# Mutating a minibinder against an RlpA-like barrel protein

A tryptophan in a loop of the target, an RlpA-like protein double-psi beta-barrel domain-containing protein, offers its broad aromatic face to neighbouring prolines of an 89-residue minibinder. All structures and binding outcomes here are computed predictions, not laboratory measurements.

Target sequence: MAFTPACQVKTAQGVPVGGVASWYDATKNNAWYTRGGNRMYAAVGTFRWGDTPYRIKVCRADDLSECIVVTVTDYCGRCHKDLKRKWTRQSRNMDLSPQAFSKLRGLHLGVVQVIITDWDDIRP

Starting binder: GNKKLLLVRFLNKGKTLQLWALVKRDKKTGLYDLNIQVMRIDIDDPTLPPLLEEERKGITKEEVKKEIRKAAKKYKGDEKKVEELIKKI

A model of the two together, with the target as the first chain:
């Protein structure tokens, strides 16, 4: 067998545990979760409209002492497409809010390699 | 609860590699599901794809340990660090 779809390790919610995060600013779209003042949010490829938001702990892959907790509240279309195809350098597993991303890496750098280290019953 | 994420980092040919293993135990059967990934870690190139992604389902605890050792050996991982990782299973 010369080819097989990549088998990614995923959370219970279907998010790849290891991946690359980018950032986006949902406040321009007046998303329902940002109306409540939540600045630590994320979008993933498996979040469907109507799903209950949930929290994940996200760490820098190169420095596991640098972690944040974010609330998944939104759908990432790019991330969704990446679940269905072979991993490439353009692949993303999440989009983080600017507040969340900036705690891991400078916004101007655009992307950061991450590991999700917890996804069950996370408290702030 | 039933899930443990285990990480070890090592050098291979001057590059930092990271093995992580997600180990889930099924309380009803006592058997395990194992997911392993070996990643390249480069702060200046964070989009590198994984070098290895494997999944085994319904295996014994000893098979979990064997698969982790095998993955680490493939990339010349530090045996001491690997055995310390395995103790957490």
């Amino acid at each position: 067998m010369a080819f097989t779809p990549a088998c990614q390790v995923k959370t219970a919610q279907g998010v790849p545990v290891g991946g690359v995060a980018s950032w986006y600013d949902a406040t321009k779209n007046n998303a329902w979760y940002t109306r409540g003042g939540n600045r630590m949010y994320a979008a993933v490829g498996t979040f469907r409209w109507g799903d209950t938001p949930y929290r994940i702990k996200v760490c820098r892959a190169d420095d596991l002492s640098e972690c944040i907790v974010v609330t998944v509240t939104d759908y990432c279309g790019r991330c969704h497409k990446d679940l269905k195809r072979k991993w490439t350098r353009q692949s993303r597993n999440m989009d983080l809010s600017p507040q969340a991303f900036s705690k891991l890496r400078g916004l101007h750098l655009g992307v950061v390699q991450v590991i999700i280290t917890d996804w069950d019953d996370i408290r702030p | 609860g039933n899930k443990k994420l285990l990480l070890v980092r090592f050098l291979n040919k001057g590059k930092t590699l990271q093995l992580w293993a997600l180990v889930k135990r099924d309380k009803k059967t006592g058997l395990y599901d194992l997911n392993i990934q070996v990643m390249r870690i480069d702060i200046d190139d964070p989009t590198l794809p994984p070098l290895l992604e494997e999944e085994r389902k319904g295996i014994t605890k000893e098979e979990v340990k064997k698969e982790i050792r095998k993955a680490a050996k493939k990339y010349k991982g530090d045996e001491k660090k690997v055995e310390e990782l395995i103790k957490k299973i």

That tryptophan is W87, and the prolines are the binder's P49 and P50. Elsewhere, the binder's strands cover target V9, V17, I115 and W119. Each mutant is compared with the parent sequence, the best design up to that point. Mutations always refer to the binder.

## K24R and E53S

K24, in strand 2, has no lasting contact with the target, while E53, in strand 4, rests against target Q8. Predicted affinity falls, and the parent stays. The mutant cannot be placed reliably on the target, so neither mutation can be singled out.

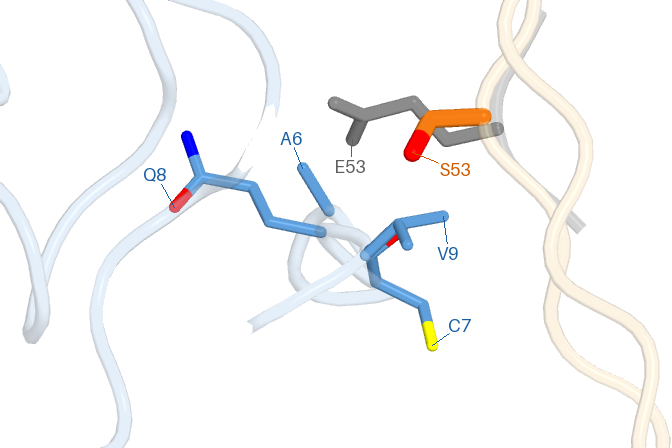
E53S overlaid on the parent's pose near target C7, Q8 and V9, with the old side chain gray, the new one orange and target residues blue. Only one of the repeated predictions is pictured each time, with dashes for its possible hydrogen bonds; some don't hold up in repeat predictions, and the text doesn't count them.

## D42K

The loop residue D42 only grazes target Q113. Reversing its charge is predicted to diminish binding, and the mutation is dropped. No dependable complex emerges. So light a contact hardly explains this, though the aspartate may help shape its own loop.

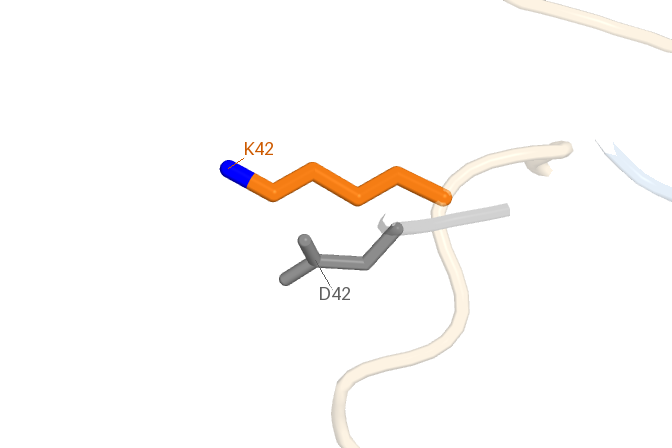
D42K, with no target residue near enough to draw.

## W20H and E54L

W20, in strand 2, lies across target V9, V17 and I115. E54, in strand 4, makes no regular contact. The modelled interface improves greatly, and this mutant becomes the parent sequence.

H20 retains only target I115, and L54 brushes target C7. Binder L5 now reaches target V17, binder Q37 meets target V9, and binder M39 meets target G18, while binder T47 leaves target V20. A smaller ring may let the sheet settle closer, although E54L could share the credit.

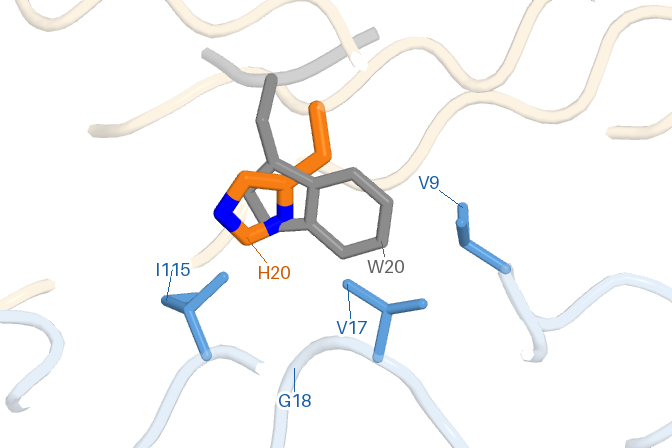
W20H beside target V9, V17, G18 and I115.

## N12D and K13E

Neither loop residue engages the target consistently. Making both acidic has a strongly negative predicted effect, so the parent is kept. The binding position becomes uncertain, and no direct contact accounts for it.

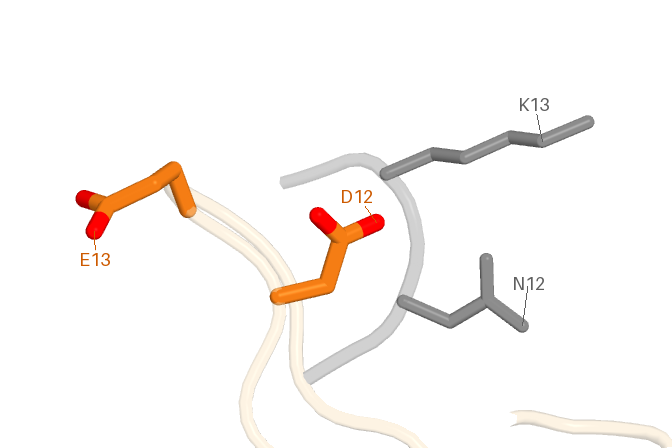
N12D and K13E overlaid on the parent's pose, with no target residue close enough to show.

## K3T and P46E

K3, in strand 1, leans on target W119 and forms a salt bridge with target D120. The loop residue P46 contacts target Q113. Predicted affinity is essentially unchanged, and the parent remains.

The mutant binds in a different pose, with T3 against target W119 and hydrogen-bonded to it backbone to backbone. E46 skims target F3 and K86. The new arrangement may offset the lost salt bridge.

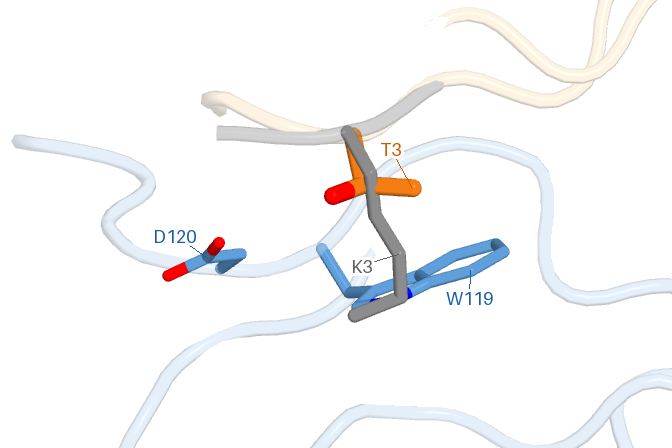
K3T near target W119 and D120, with the old binder overlaid on the new pose.

## K27E and E53P

K27 sits in a loop without a persistent target partner, and E53 touches target C7 and Q8. The pair is predicted to boost binding and is carried forward.

E27 remains unengaged, while P53 keeps target Q8. Binder Q37 gains a hydrogen bond to the backbone of target V9, and binder M39 adds target G19 and A61. Binder I43 loses target D62, and binder E55 loses target C7. A closer fit of strand 3 may explain the gain, but either mutation could be responsible.

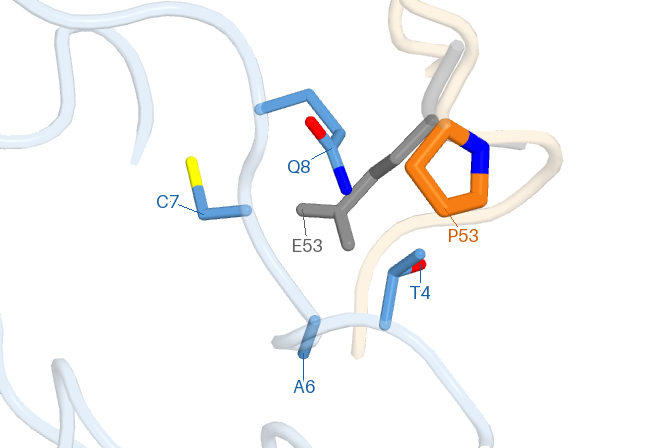
E53P alongside target T4, A6, C7 and Q8.

## R9D and D45E

R9, in strand 1, hydrogen-bonds to the backbone of target A61 and D62. The loop residue D45 forms a salt bridge with target R89. Predicted affinity falls sharply, and both mutations are discarded.

The complex is too uncertain to inspect. Aspartate cannot donate arginine's side-chain hydrogen bonds and may repel target D62, while the longer glutamate could misalign the salt bridge.

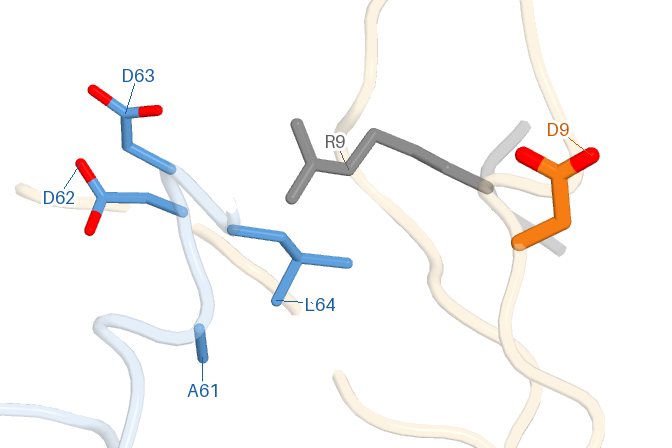
R9D overlaid on the parent's pose near target A61, D62, D63 and L64.

## T47F and E55H

T47, in a loop, lies against target R89 and hydrogen-bonds to it. E55, in strand 4, has only glancing contact with target Q8. The modelled interface deteriorates severely, leaving the parent in place.

No credible pose results. Phenylalanine removes a hydroxyl and adds bulk, which may disrupt the fit at target R89, though E55H could also contribute.

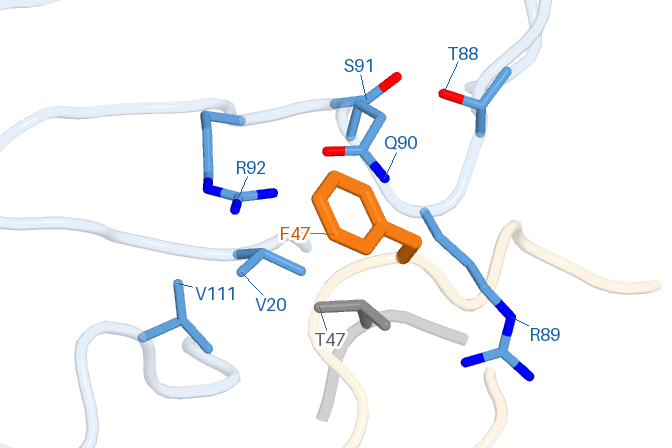
T47F overlaid on the parent's pose near target V20, T88, R89 and R92.

## L22G and D45S

L22, in strand 2, makes hydrophobic contact with target V9 and W119, and D45 pairs with target R89. These mutations are predicted to diminish binding greatly and are not kept.

The binder has no well-defined placement. Glycine removes the leucine's surface and tends to loosen a strand, while serine lacks the charge for a salt bridge. Either loss might suffice.

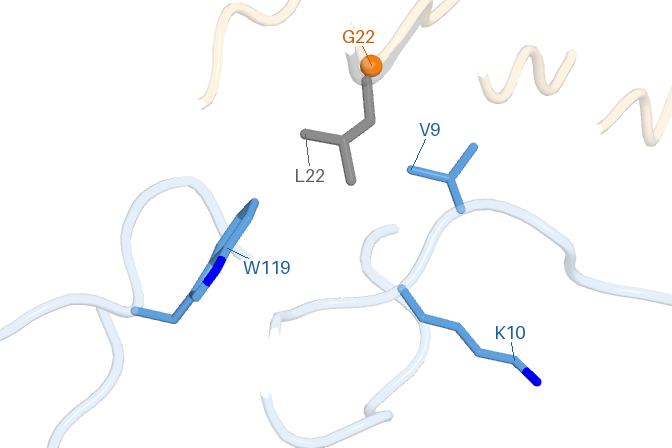
L22G overlaid on the parent's pose beside target V9, K10 and W119.

## I36Q and L54N

I36, in strand 3, brushes target Q8 and V9, and L54 lightly meets target Q8. The predicted effect is strongly negative, so the parent stands.

The mutant's position is unresolved. Such marginal contacts explain little, but losing these hydrophobic side chains may weaken the binder's own fold.

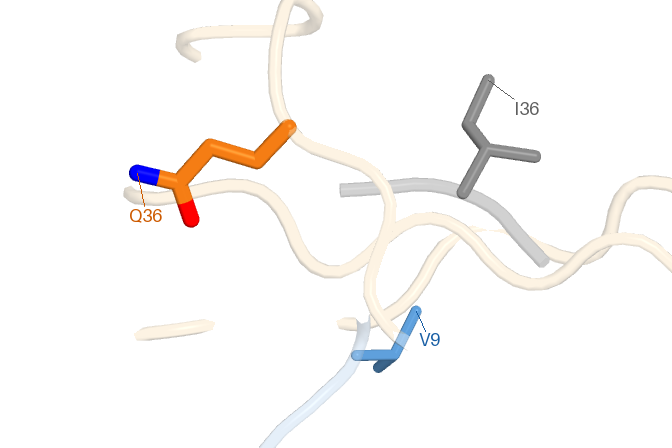
I36Q overlaid on the parent's pose next to target V9.

## I43K

The loop residue I43 makes a backbone hydrogen bond with target R105. Predicted affinity rises, and the mutant becomes the new parent.

K43 preserves that bond, and its positive charge may suit nearby target D62. Strand 1 also appears to shift. Binder K4 meets target W119, and binder L6 meets target V17 and T117. Binder L5 releases target V17, and binder R9 loses its hydrogen bonds to target A61 and D62. The benefit may therefore be partly indirect.

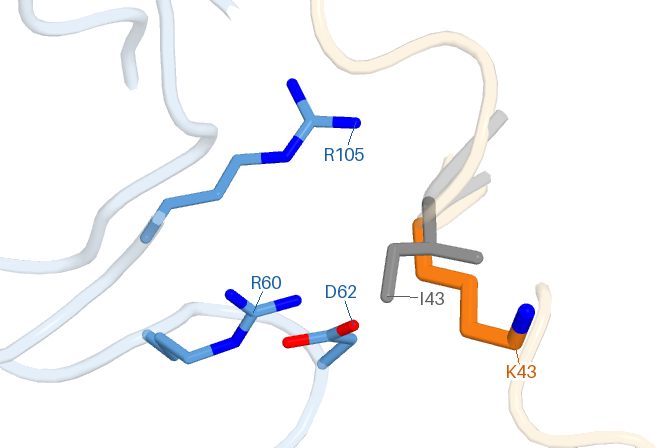
I43K near target R60, D62 and R105.

## P53S and K66R

P53 now rests on target C7, while K66, in helix 1, has no stable target contact. The modelled interface improves, and both mutations are retained.

S53 touches target F3 and C7 and hydrogen-bonds to the backbone of target T4, whereas R66 stays unengaged. Binder N35 gains a hydrogen bond to the backbone of target C7, and binder E55 regains contact with that cysteine. Binder M39 gives up target G19, A61 and Q113.

Serine can donate hydrogen bonds that proline cannot, which plausibly helps, though it is not tested alone. It also appears in the unfavorable K24R and E53S mutant, so its value may depend on the surrounding sequence.

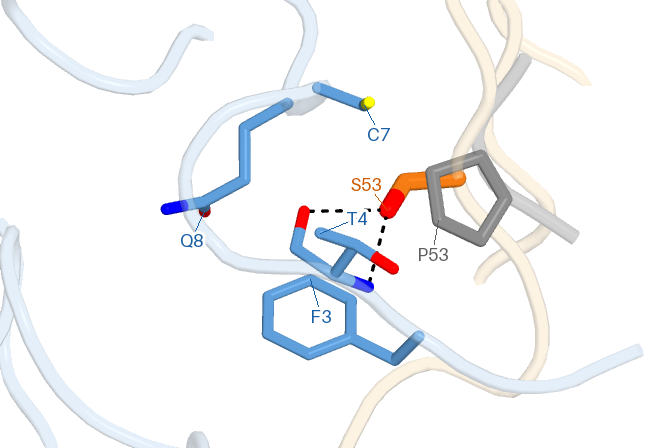
P53S beside target F3, T4, C7 and Q8.

## R40P and D45E

R40, in strand 3, makes a backbone hydrogen bond with target Q113, and D45 still pairs with target R89. Predicted affinity falls steeply, and the parent is unchanged.

No trustworthy complex forms. Proline lacks a backbone NH and could distort the strand, but D45E, present in an earlier unfavorable mutant too, may also be responsible.

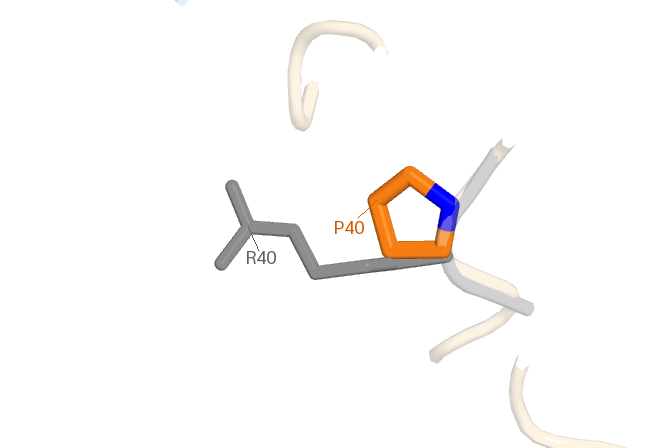
R40P overlaid on the parent's pose, with no target residue within drawing range.

## V8S and K43Q

V8, in strand 1, nestles against target L64 and I115. K43 contacts target D62 and keeps its backbone bond to target R105. A large drop in binding is predicted, and the mutant is set aside.

Its pose is indeterminate. Serine probably covers the hydrophobic patch poorly, and glutamine removes a positive charge beside an aspartate.

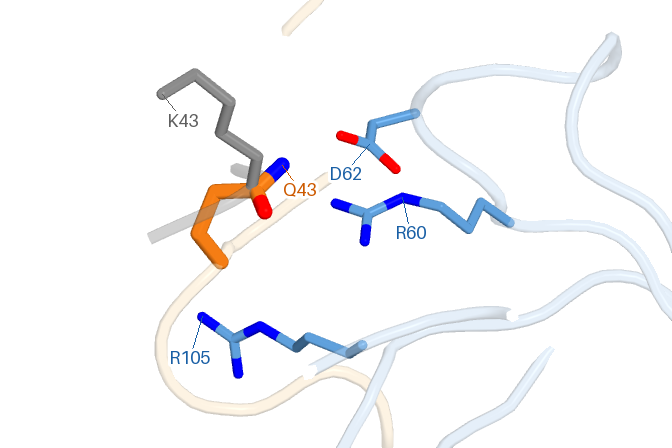
K43Q overlaid on the parent's pose near target R60, D62 and R105.

## H20Y and Q37F

H20 touches target I115. Q37, in strand 3, lies against target V9 and hydrogen-bonds to its backbone. The modelled interface deteriorates markedly, so the parent is retained.

Y20 contacts target V17 and I115 and hydrogen-bonds to the backbone of target I116. F37 spreads over target V9, V17, G18 and I115, but cannot make glutamine's hydrogen bond. Meanwhile, binder L6 loses target V17 and W119, and binder L22 loses target V9. The large rings may crowd out their neighbours, consistent with the earlier gain when W20 was replaced.

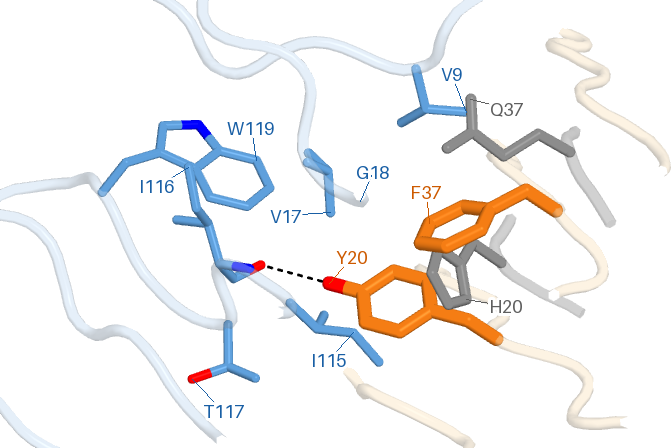
Q37F and H20Y among target V9, V17, G18, I115 and I116.

## R40N

R40 is hydrogen-bonded to target Q113 through its backbone. Asparagine here has a strongly negative predicted effect and is not adopted.

The mutant finds no reliable pose, although asparagine could in principle make the same bond. Like proline, it favors strands less than arginine does and lacks its charge, so local shape or electrostatics may matter.

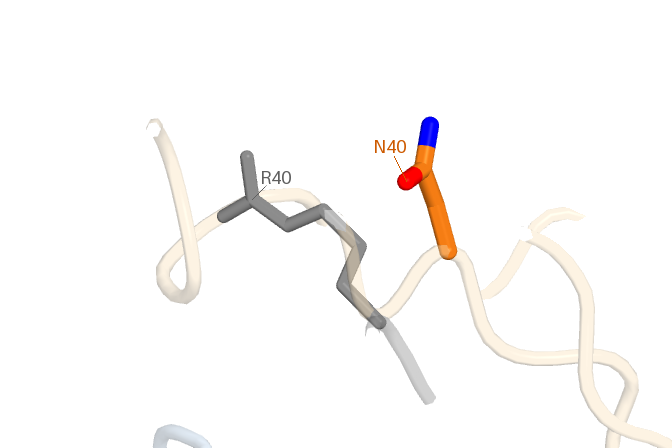
R40N, with no target residue close enough to appear.

## Q18M and P50I

Q18, in strand 2, hydrogen-bonds to the backbone of target A61, and the loop residue P50 sits against target F3 and W87. Predicted affinity falls substantially, and the parent stays.

The binder's placement is again doubtful. Methionine cannot replace the amide's hydrogen bond, and isoleucine may lose the loop shape that fits proline against the aromatic rings.

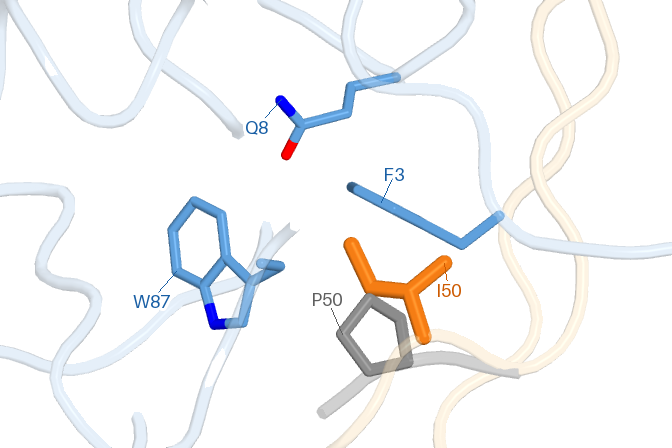
P50I overlaid on the parent's pose near target F3, Q8 and W87.

## K43D and S53M

K43 lies by target D62 and bonds to target R105 through its backbone. S53 touches target F3 and C7 and hydrogen-bonds to target T4. This pair is predicted to diminish binding severely and is not carried forward.

No convincing complex emerges. Aspartate may repel target D62, while methionine adds bulk and removes serine's hydroxyl.

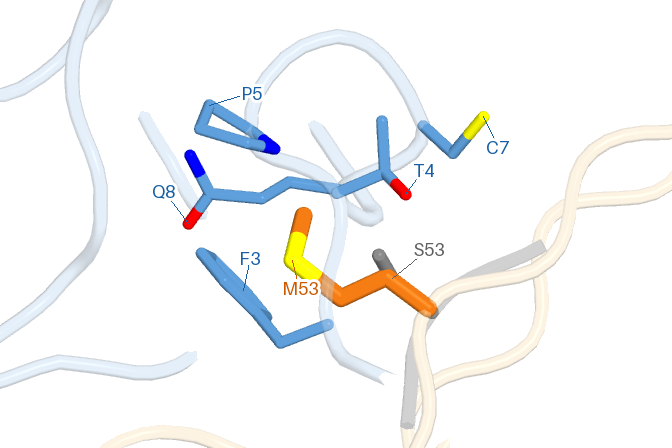
S53M overlaid on the parent's pose near target F3, T4, C7 and Q8.

## The resulting design

The best design overall carries W20H, K27E, I43K, E53S, E54L and K66R. Its interface is modelled with confidence, and its predicted binding is far better than that of the starting binder.

Final binder: GNKKLLLVRFLNKGKTLQLHALVKRDEKTGLYDLNIQVMRIDKDDPTLPPLLSLERKGITKEEVKREIRKAAKKYKGDEKKVEELIKKI

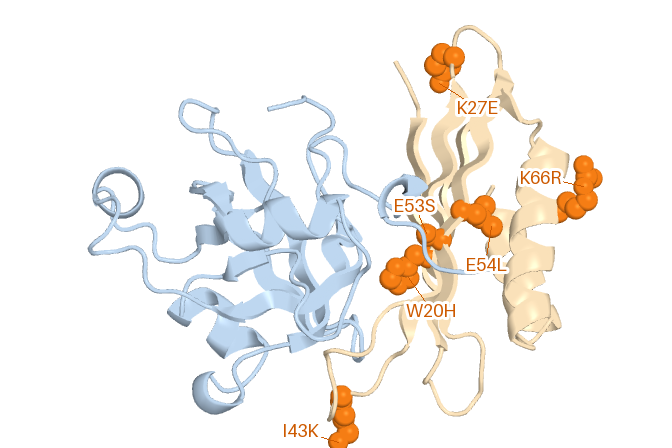
The final complex, with the target pale blue, the binder pale orange and side chains that differ from the start as orange spheres.

## What this target wants from a binder

The predictions favor medium-sized hydrophobic side chains at binder positions 6, 8 and 22, covering target V9, V17, L64, I115 and W119. Among them, histidine at binder position 20 and glutamine at 37 fare better than a pair of larger aromatics. Binder Q18, N35, Q37 and S53 supply polar groups for the target's backbone at A61, C7, V9 and T4, respectively.

In and around the binder's long loop, the predictions favor arginine at 40, aspartate at 42 and lysine at 43, each supported by a single mutation. They also favor keeping binder D45 and T47 against target R89, and binder P49 and P50 against target W87, although that evidence comes from paired mutations or contacts alone.

Changes to avoid, on the same computed evidence, include placing acids near target D62, stripping hydrophobic side chains from the binder's strands, and adding bulk at the expense of a hydrogen bond.